# Fitting a two-helix minibinder to a Gallibacterium MPN domain protein

A protein surface that mixes greasy side chains with charged ones sets a binder two tasks: covering the hydrocarbon, and leaving each polar group with either water or a partner. The site studied here, on an MPN domain-containing protein from Gallibacterium, posed that problem to a minibinder of 64 residues.

Target sequence: MNLTTEQKLTINNALTCLEQLMESSPLYQINAPEFTSPALATDYCRLKIGAETREVVLVLFLSNQHKLLCADIMFKGIINQASISPRDIIKKALEVNTAAIIIAHNHPSGDVTPSNADFTITKKLKAACELFDIRLLDHLVVSMKEAYSFAEHNDMA

Starting binder sequence: SLEAAKDAFEGTIESAMATLRVGLARLDAAEGSGTPDEDALQERVRVWLSFWGGFLRRFRRRRQ

In silico complex, binder last:
Amino acid sequence: MNLTTEQKLTINNALTCLEQLMESSPLYQINAPEFTSPALATDYCRLKIGAETREVVLVLFLSNQHKLLCADIMFKGIINQASISPRDIIKKALEVNTAAIIIAHNHPSGDVTPSNADFTITKKLKAACELFDIRLLDHLVVSMKEAYSFAEHNDMA
Amino acid sequence: SLEAAKDAFEGTIESAMATLRVGLARLDAAEGSGTPDEDALQERVRVWLSFWGGFLRRFRRRRQ
């Protein structure tokens, strides 16, 4: 049974309200989650990029306490070693005094199985982060329904 | 006051989530007879309810 245009608008207005709280409310900002578990990070990343129709890369820049300092979409399009720039990620990390990073991207297909390129870029970025005393905590592959955490699968090594 | 601001913030979240729960019940009742746009909306609502439910539980713990 299909929803009416008015019912869809009501849902979308509620989603917009919550999105605006995330973006503008001082009470949200002061109480922003600490990303100490894969589940919290996964929920956030699915919320931010899980519905994207093209592959995008989201980088979460975190404090020593794993509080979110900023979240930035740093690439759009097909992901491979040449398309993801550790240099650009490290530059941003240093600008905002980052202690730890979570990187995420979506698979519009819904299949969150990491590609060989995903493994290669994870190793490359981890090595680059280590040179600057920045911890790469996880790489998340997300869709609207599923997620894959490199950390939970012991794939960060 | 700060407590009134926290009450309003909490109330706004609860009101939006209540609206989303009603919407989700309607989307779930479609049993896959919905359009692709409705299926995408259903999943988005599930993700948003999960995230904000967790946020609200942690927010309330900090207030107490």

All structures were modelled, and every binding verdict was predicted from them rather than measured. Each candidate carried one mutation and was compared with the template, meaning the best design up to that point.

## Along the target's first helix

L20I altered a residue on binder helix 1 that rested against the target's Ile11, Ala14 and Leu15. The predicted binding verdict was neutral, so the starting design remained the template. Isoleucine kept Ile11 and Leu15 but let go of Ala14, suggesting that a similar amount of hydrocarbon served about as well in another shape.

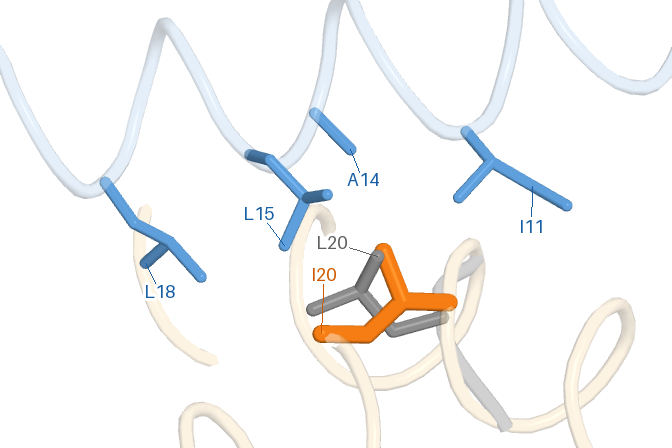
L20I beside target Ile11, Ala14, Leu15 and Leu18, with the old side chain in gray, the new one in orange and target residues in blue. Throughout, dashed lines are the polar contacts of just the one model drawn; the text counts only contacts that most of the models share.

E38D shortened a helix 2 glutamate that touched target Asn2, hydrogen-bonded to the Leu3 backbone and formed a salt bridge with Lys8. This candidate was predicted to preserve affinity and was not adopted. Aspartate retained only the salt bridge, so the backbone hydrogen bond was probably dispensable.

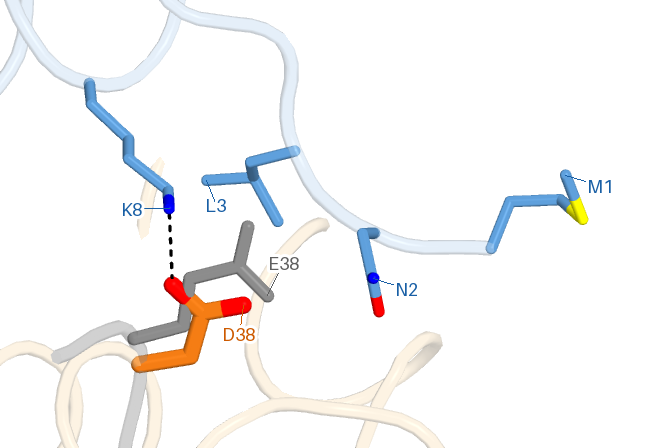
E38D with target Asn2, Leu3 and Lys8.

## The middle of binder helix 2

V47G removed a side chain that lay against the target's Arg46 and Leu47. The modelled strength of binding shrank, and valine stayed. Glycine only grazed Leu47, and binder Arg44 lost its contact with target Leu15. Lost packing was the likely cost, perhaps compounded by glycine's tendency to loosen helices.

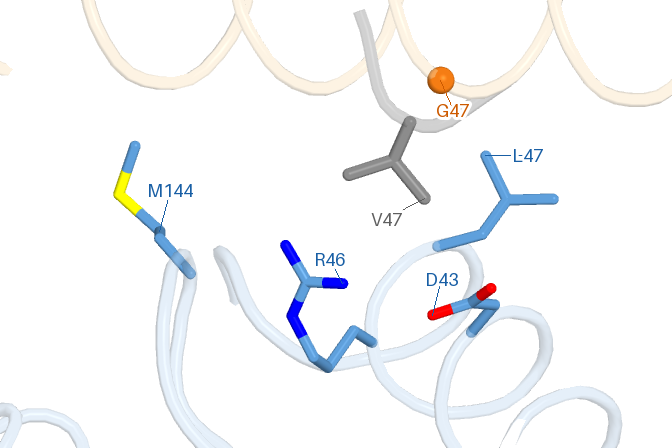
V47G with target Asp43, Arg46, Leu47 and Met144.

One turn away, E43D shortened a binder glutamate that leaned on target Met144 and Lys145. Here the computed verdict was favorable, and the candidate became the template. Aspartate kept both contacts and added a salt bridge to Lys145. Since the charge was unchanged, the shorter side chain probably helped by positioning it better.

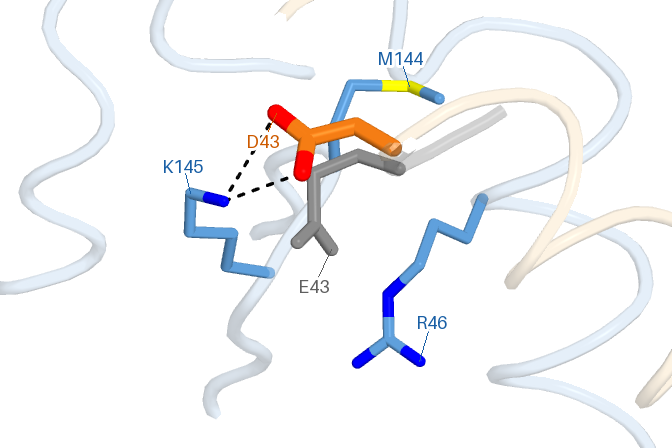
E43D with target Arg46, Met144 and Lys145.

## Binder helix 1 and the region around the loop

I13Y put an aromatic ring where the binder's isoleucine had met target Leu18. The mutation was predicted to lower affinity sharply and was dropped. Despite its size, tyrosine merely brushed Leu18 and Leu21, and distant contacts disappeared, including binder Leu20 with target Ile11 and binder Asp43 with target Met144. A ring that fitted poorly may have shifted the whole binder.

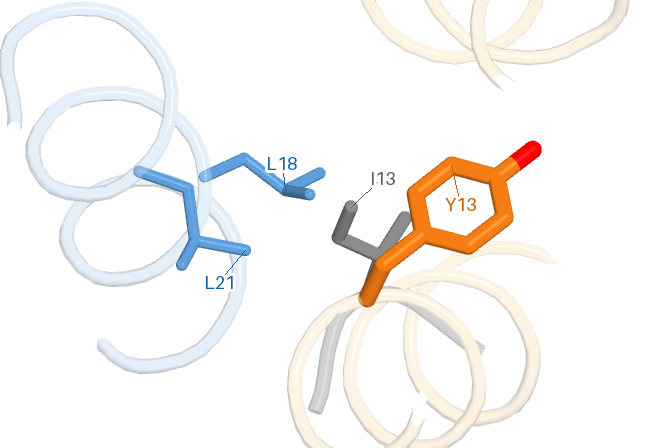
I13Y with target Leu18 and Leu21.

A30I enlarged a helix 1 alanine that scarcely reached the target's Met1. Predicted binding strength held steady, and the template stood. Isoleucine settled against target Asn2 and Leu3, while binder Glu38 lost its salt bridge to Lys8. The changes may have cancelled out, or neither may have mattered much.

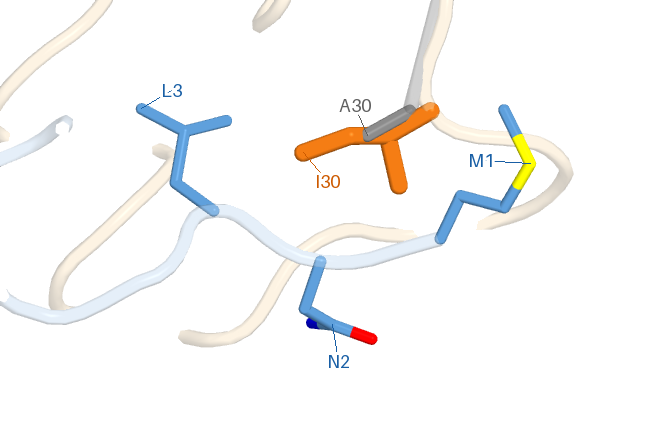
A30I with target Met1, Asn2 and Leu3.

In the binder's loop, T35I replaced a threonine that skimmed target Asn2. The modelled verdict was neutral, and threonine was kept. Isoleucine made fuller contact with Asn2, but hydrocarbon probably had little to gain beside a polar residue near the end of a chain.

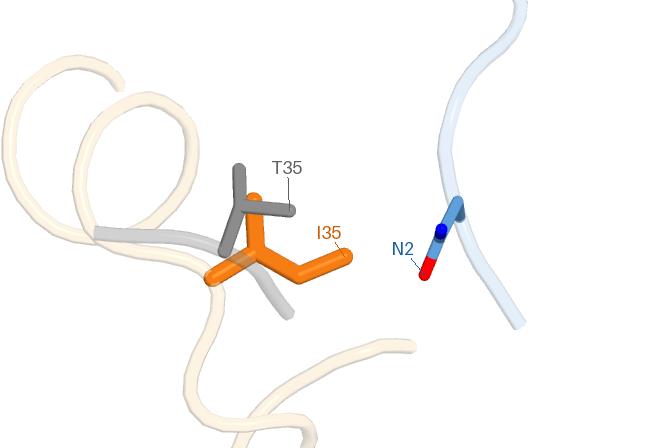
T35I with target Asn2.

E38Q took the charge off the binder glutamate that engaged target Asn2, Leu3 and Lys8. It was computed to be affinity-preserving and was not carried forward. Glutamine kept the backbone hydrogen bond and lost the salt bridge, the reverse of aspartate. Together, the two candidates suggested that either interaction could be spared, at least while the other remained.

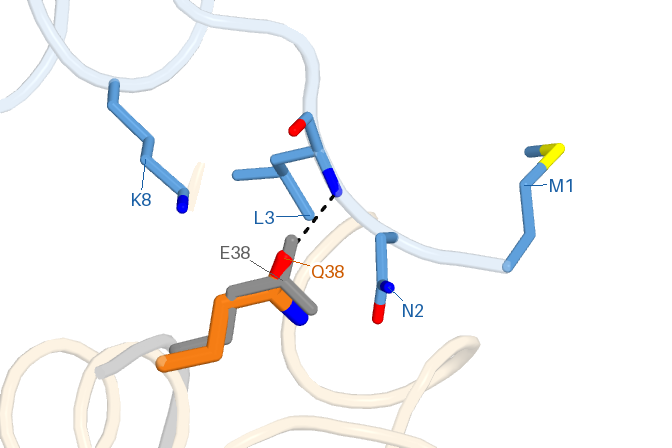
E38Q with target Asn2, Leu3 and Lys8.

Near the start of helix 1, A5I added bulk to an alanine at the fringe of the target's Leu27. Binding was expected to persist at about the same strength, leaving the template unchanged. Isoleucine made the same glancing contact, so this position probably lay too far out to use a larger side chain.

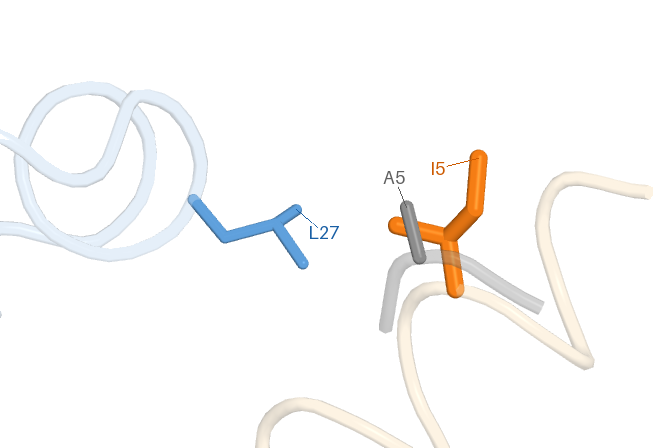
A5I with target Leu27.

L27F changed the binder's own Leu27, which sat against target Leu3. The prediction was neutral, and leucine stayed. Phenylalanine rested on the same residue, apparently finding room for its ring but no further partner.

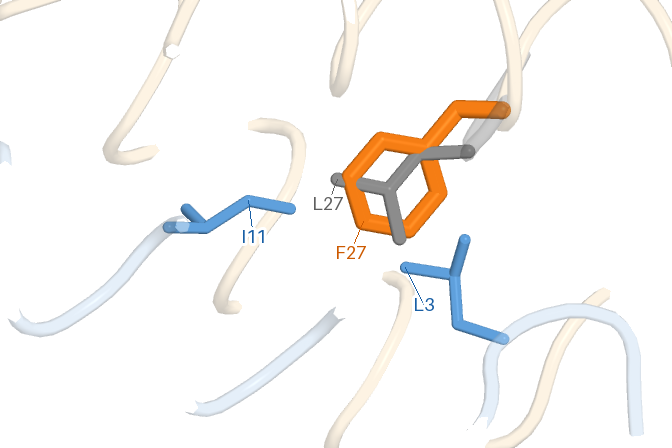
L27F with target Leu3 and Ile11.

A30V returned to the binder alanine that lay just within reach of target Met1. Affinity was predicted to be preserved, and the mutation was set aside. Valine made firmer contact with Met1, but as with isoleucine, covering more of the target's N-terminus seemed to be worth little.

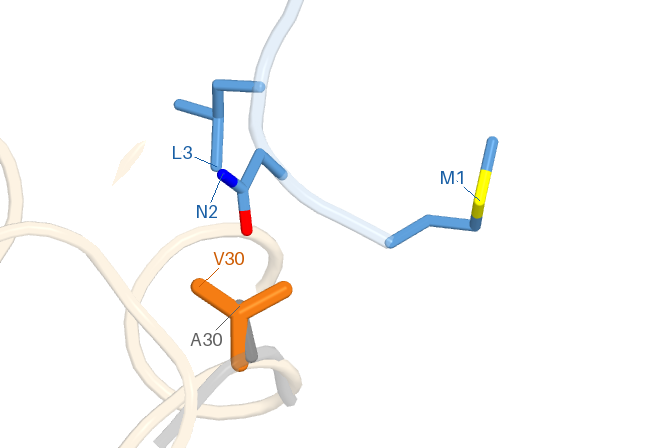
A30V with target Met1, Asn2 and Leu3.

G34R put a long, charged side chain on a binder loop glycine that had hardly touched target Asn2. Computed binding strength stayed about level, and glycine was retained. Arginine found no lasting partner and probably faced solvent. A salt bridge between binder Asp37 and target Lys8 disappeared without evident cost.

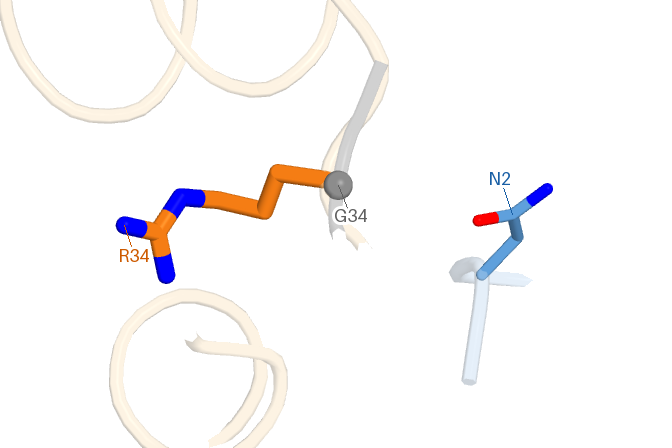
G34R with target Asn2.

## Around the target's Tyr28 and Pro33

F51L replaced a helix 2 ring surrounded by the target's Met22, Tyr28, Pro33, Asp43, Tyr44 and Leu47. The predicted verdict was strongly unfavorable, and phenylalanine stayed. Leucine reached only Leu47, and binder Val47 came away from target Arg46. Being hydrophobic was apparently not enough here: the pocket seemed to need the reach and flat face of a ring.

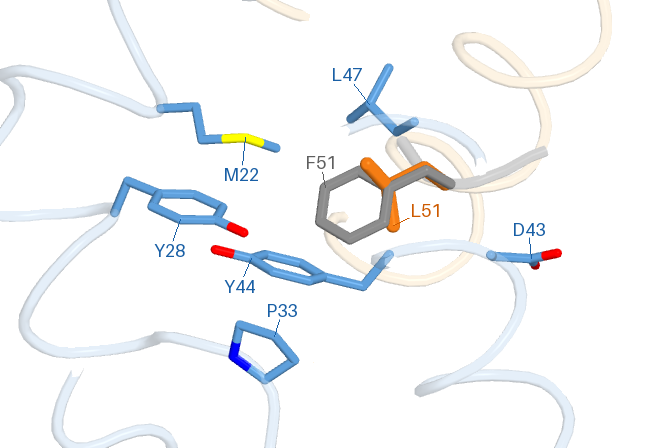
F51L with target Met22, Tyr28, Pro33, Asp43, Tyr44 and Leu47.

F9V exchanged a helix 1 phenylalanine that contacted target Leu21, Leu27 and Tyr28. This candidate was modelled as affinity-lowering and was discarded. Valine held on to the leucines but fell short of Tyr28, and binder Phe51 lost target Pro33. The ring probably helped seat this end of the binder.

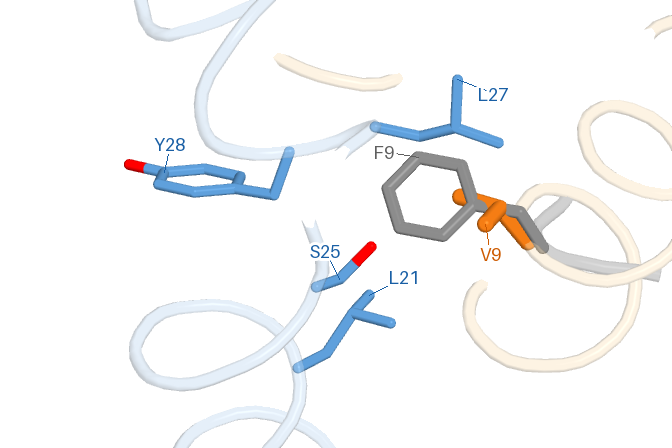
F9V with target Leu21, Leu27 and Tyr28.

R58Q swapped a helix 2 arginine, in only faint contact with target Pro33 and Leu40, for a shorter, neutral amide. Predicted binding strength grew, and the mutation joined E43D in the template. Glutamine lay against target Glu34 and hydrogen-bonded to its backbone. Binder Arg62 also reached Glu34 and bonded to the target's Ala32 backbone, and binder Phe51 gained target Leu40, although binder Phe55 lost target Asn31. The amide plausibly let the helix fit this target loop more closely.

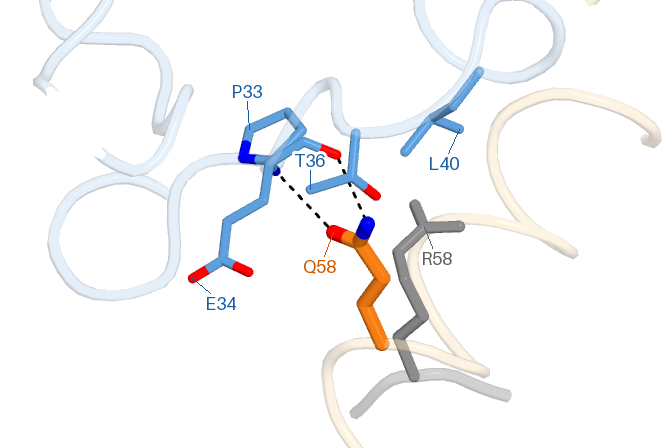
R58Q with target Pro33, Glu34, Thr36 and Leu40.

## The target helix from Ala14 to Glu19

A16L enlarged a binder alanine that rested on target Leu18. The computed verdict was neutral, so alanine remained. Leucine spread across target Ala14, Cys17 and Leu18, but binder Phe9, Ile13 and Thr19 lost their contacts with target Leu21, Leu18 and Thr10, respectively. The new packing seemed to come at the neighbors' expense.

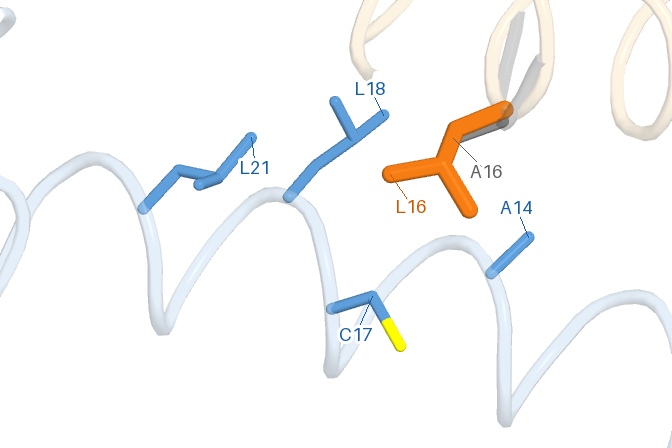
A16L with target Ala14, Cys17, Leu18 and Leu21.

R44F put a ring in place of a binder arginine that lay along target Leu15 and formed a salt bridge with Glu19. It was predicted to lower affinity greatly and was rejected. The complex could not be modelled with confidence, so no new contacts could explain the result. Phenylalanine cannot form that salt bridge, which may have contributed.

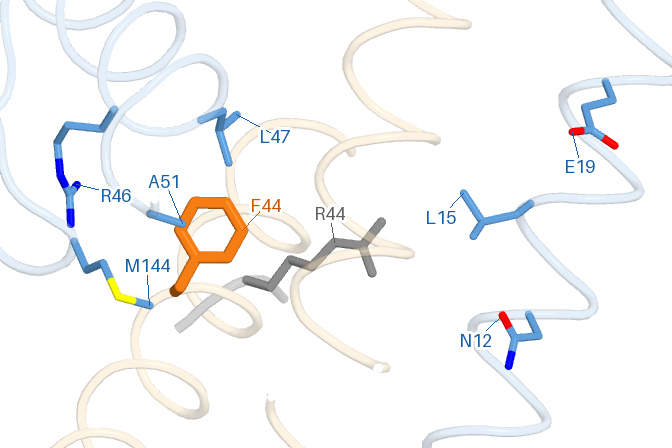
R44F with nearby target residues, including Leu15, Glu19 and Leu47.

## What this target wants from a binder

The best design overall was E43D+R58Q. It was predicted to bind far better than the start, and its interface was modelled with confidence.

Final binder sequence: SLEAAKDAFEGTIESAMATLRVGLARLDAAEGSGTPDEDALQDRVRVWLSFWGGFLRQFRRRRQ

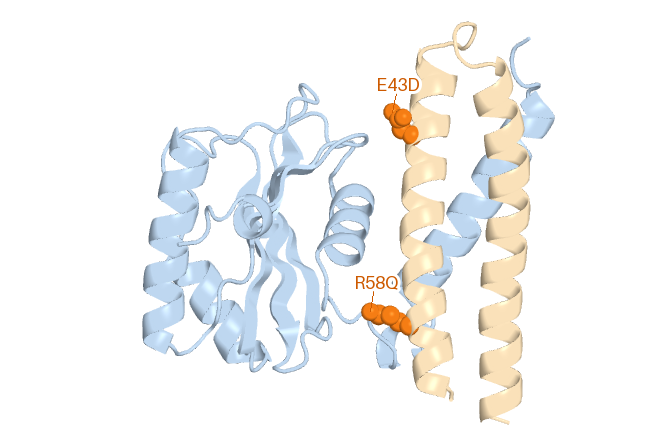
The final complex, with the target in pale blue, the binder in pale orange and the side chains changed by E43D+R58Q as orange spheres.

The predictions favored a closely fitted hydrophobic core. On the binder, that meant a ring at position 51 for the pocket lined by target Met22, Tyr28 and Tyr44, another at 9 to reach target Tyr28, and compact branched side chains at 13 and 47. Binder Trp48 and Trp52 also packed into this core, though no mutation tested them.

Around the core, the models preferred well-placed polar groups: aspartate at binder position 43 for target Lys145, arginine at 44 for target Glu19, and glutamine at 58 for the target's Glu34 backbone. Binder positions 20 and 38 tolerated close substitutes, while extra bulk at 5, 16, 27, 30, 34 or 35 brought no predicted gain.

By these predictions, the changes to avoid were trading the ring at 9 or 51 for a smaller aliphatic side chain, stripping position 47 to glycine, and putting an aromatic ring at 13 or 44.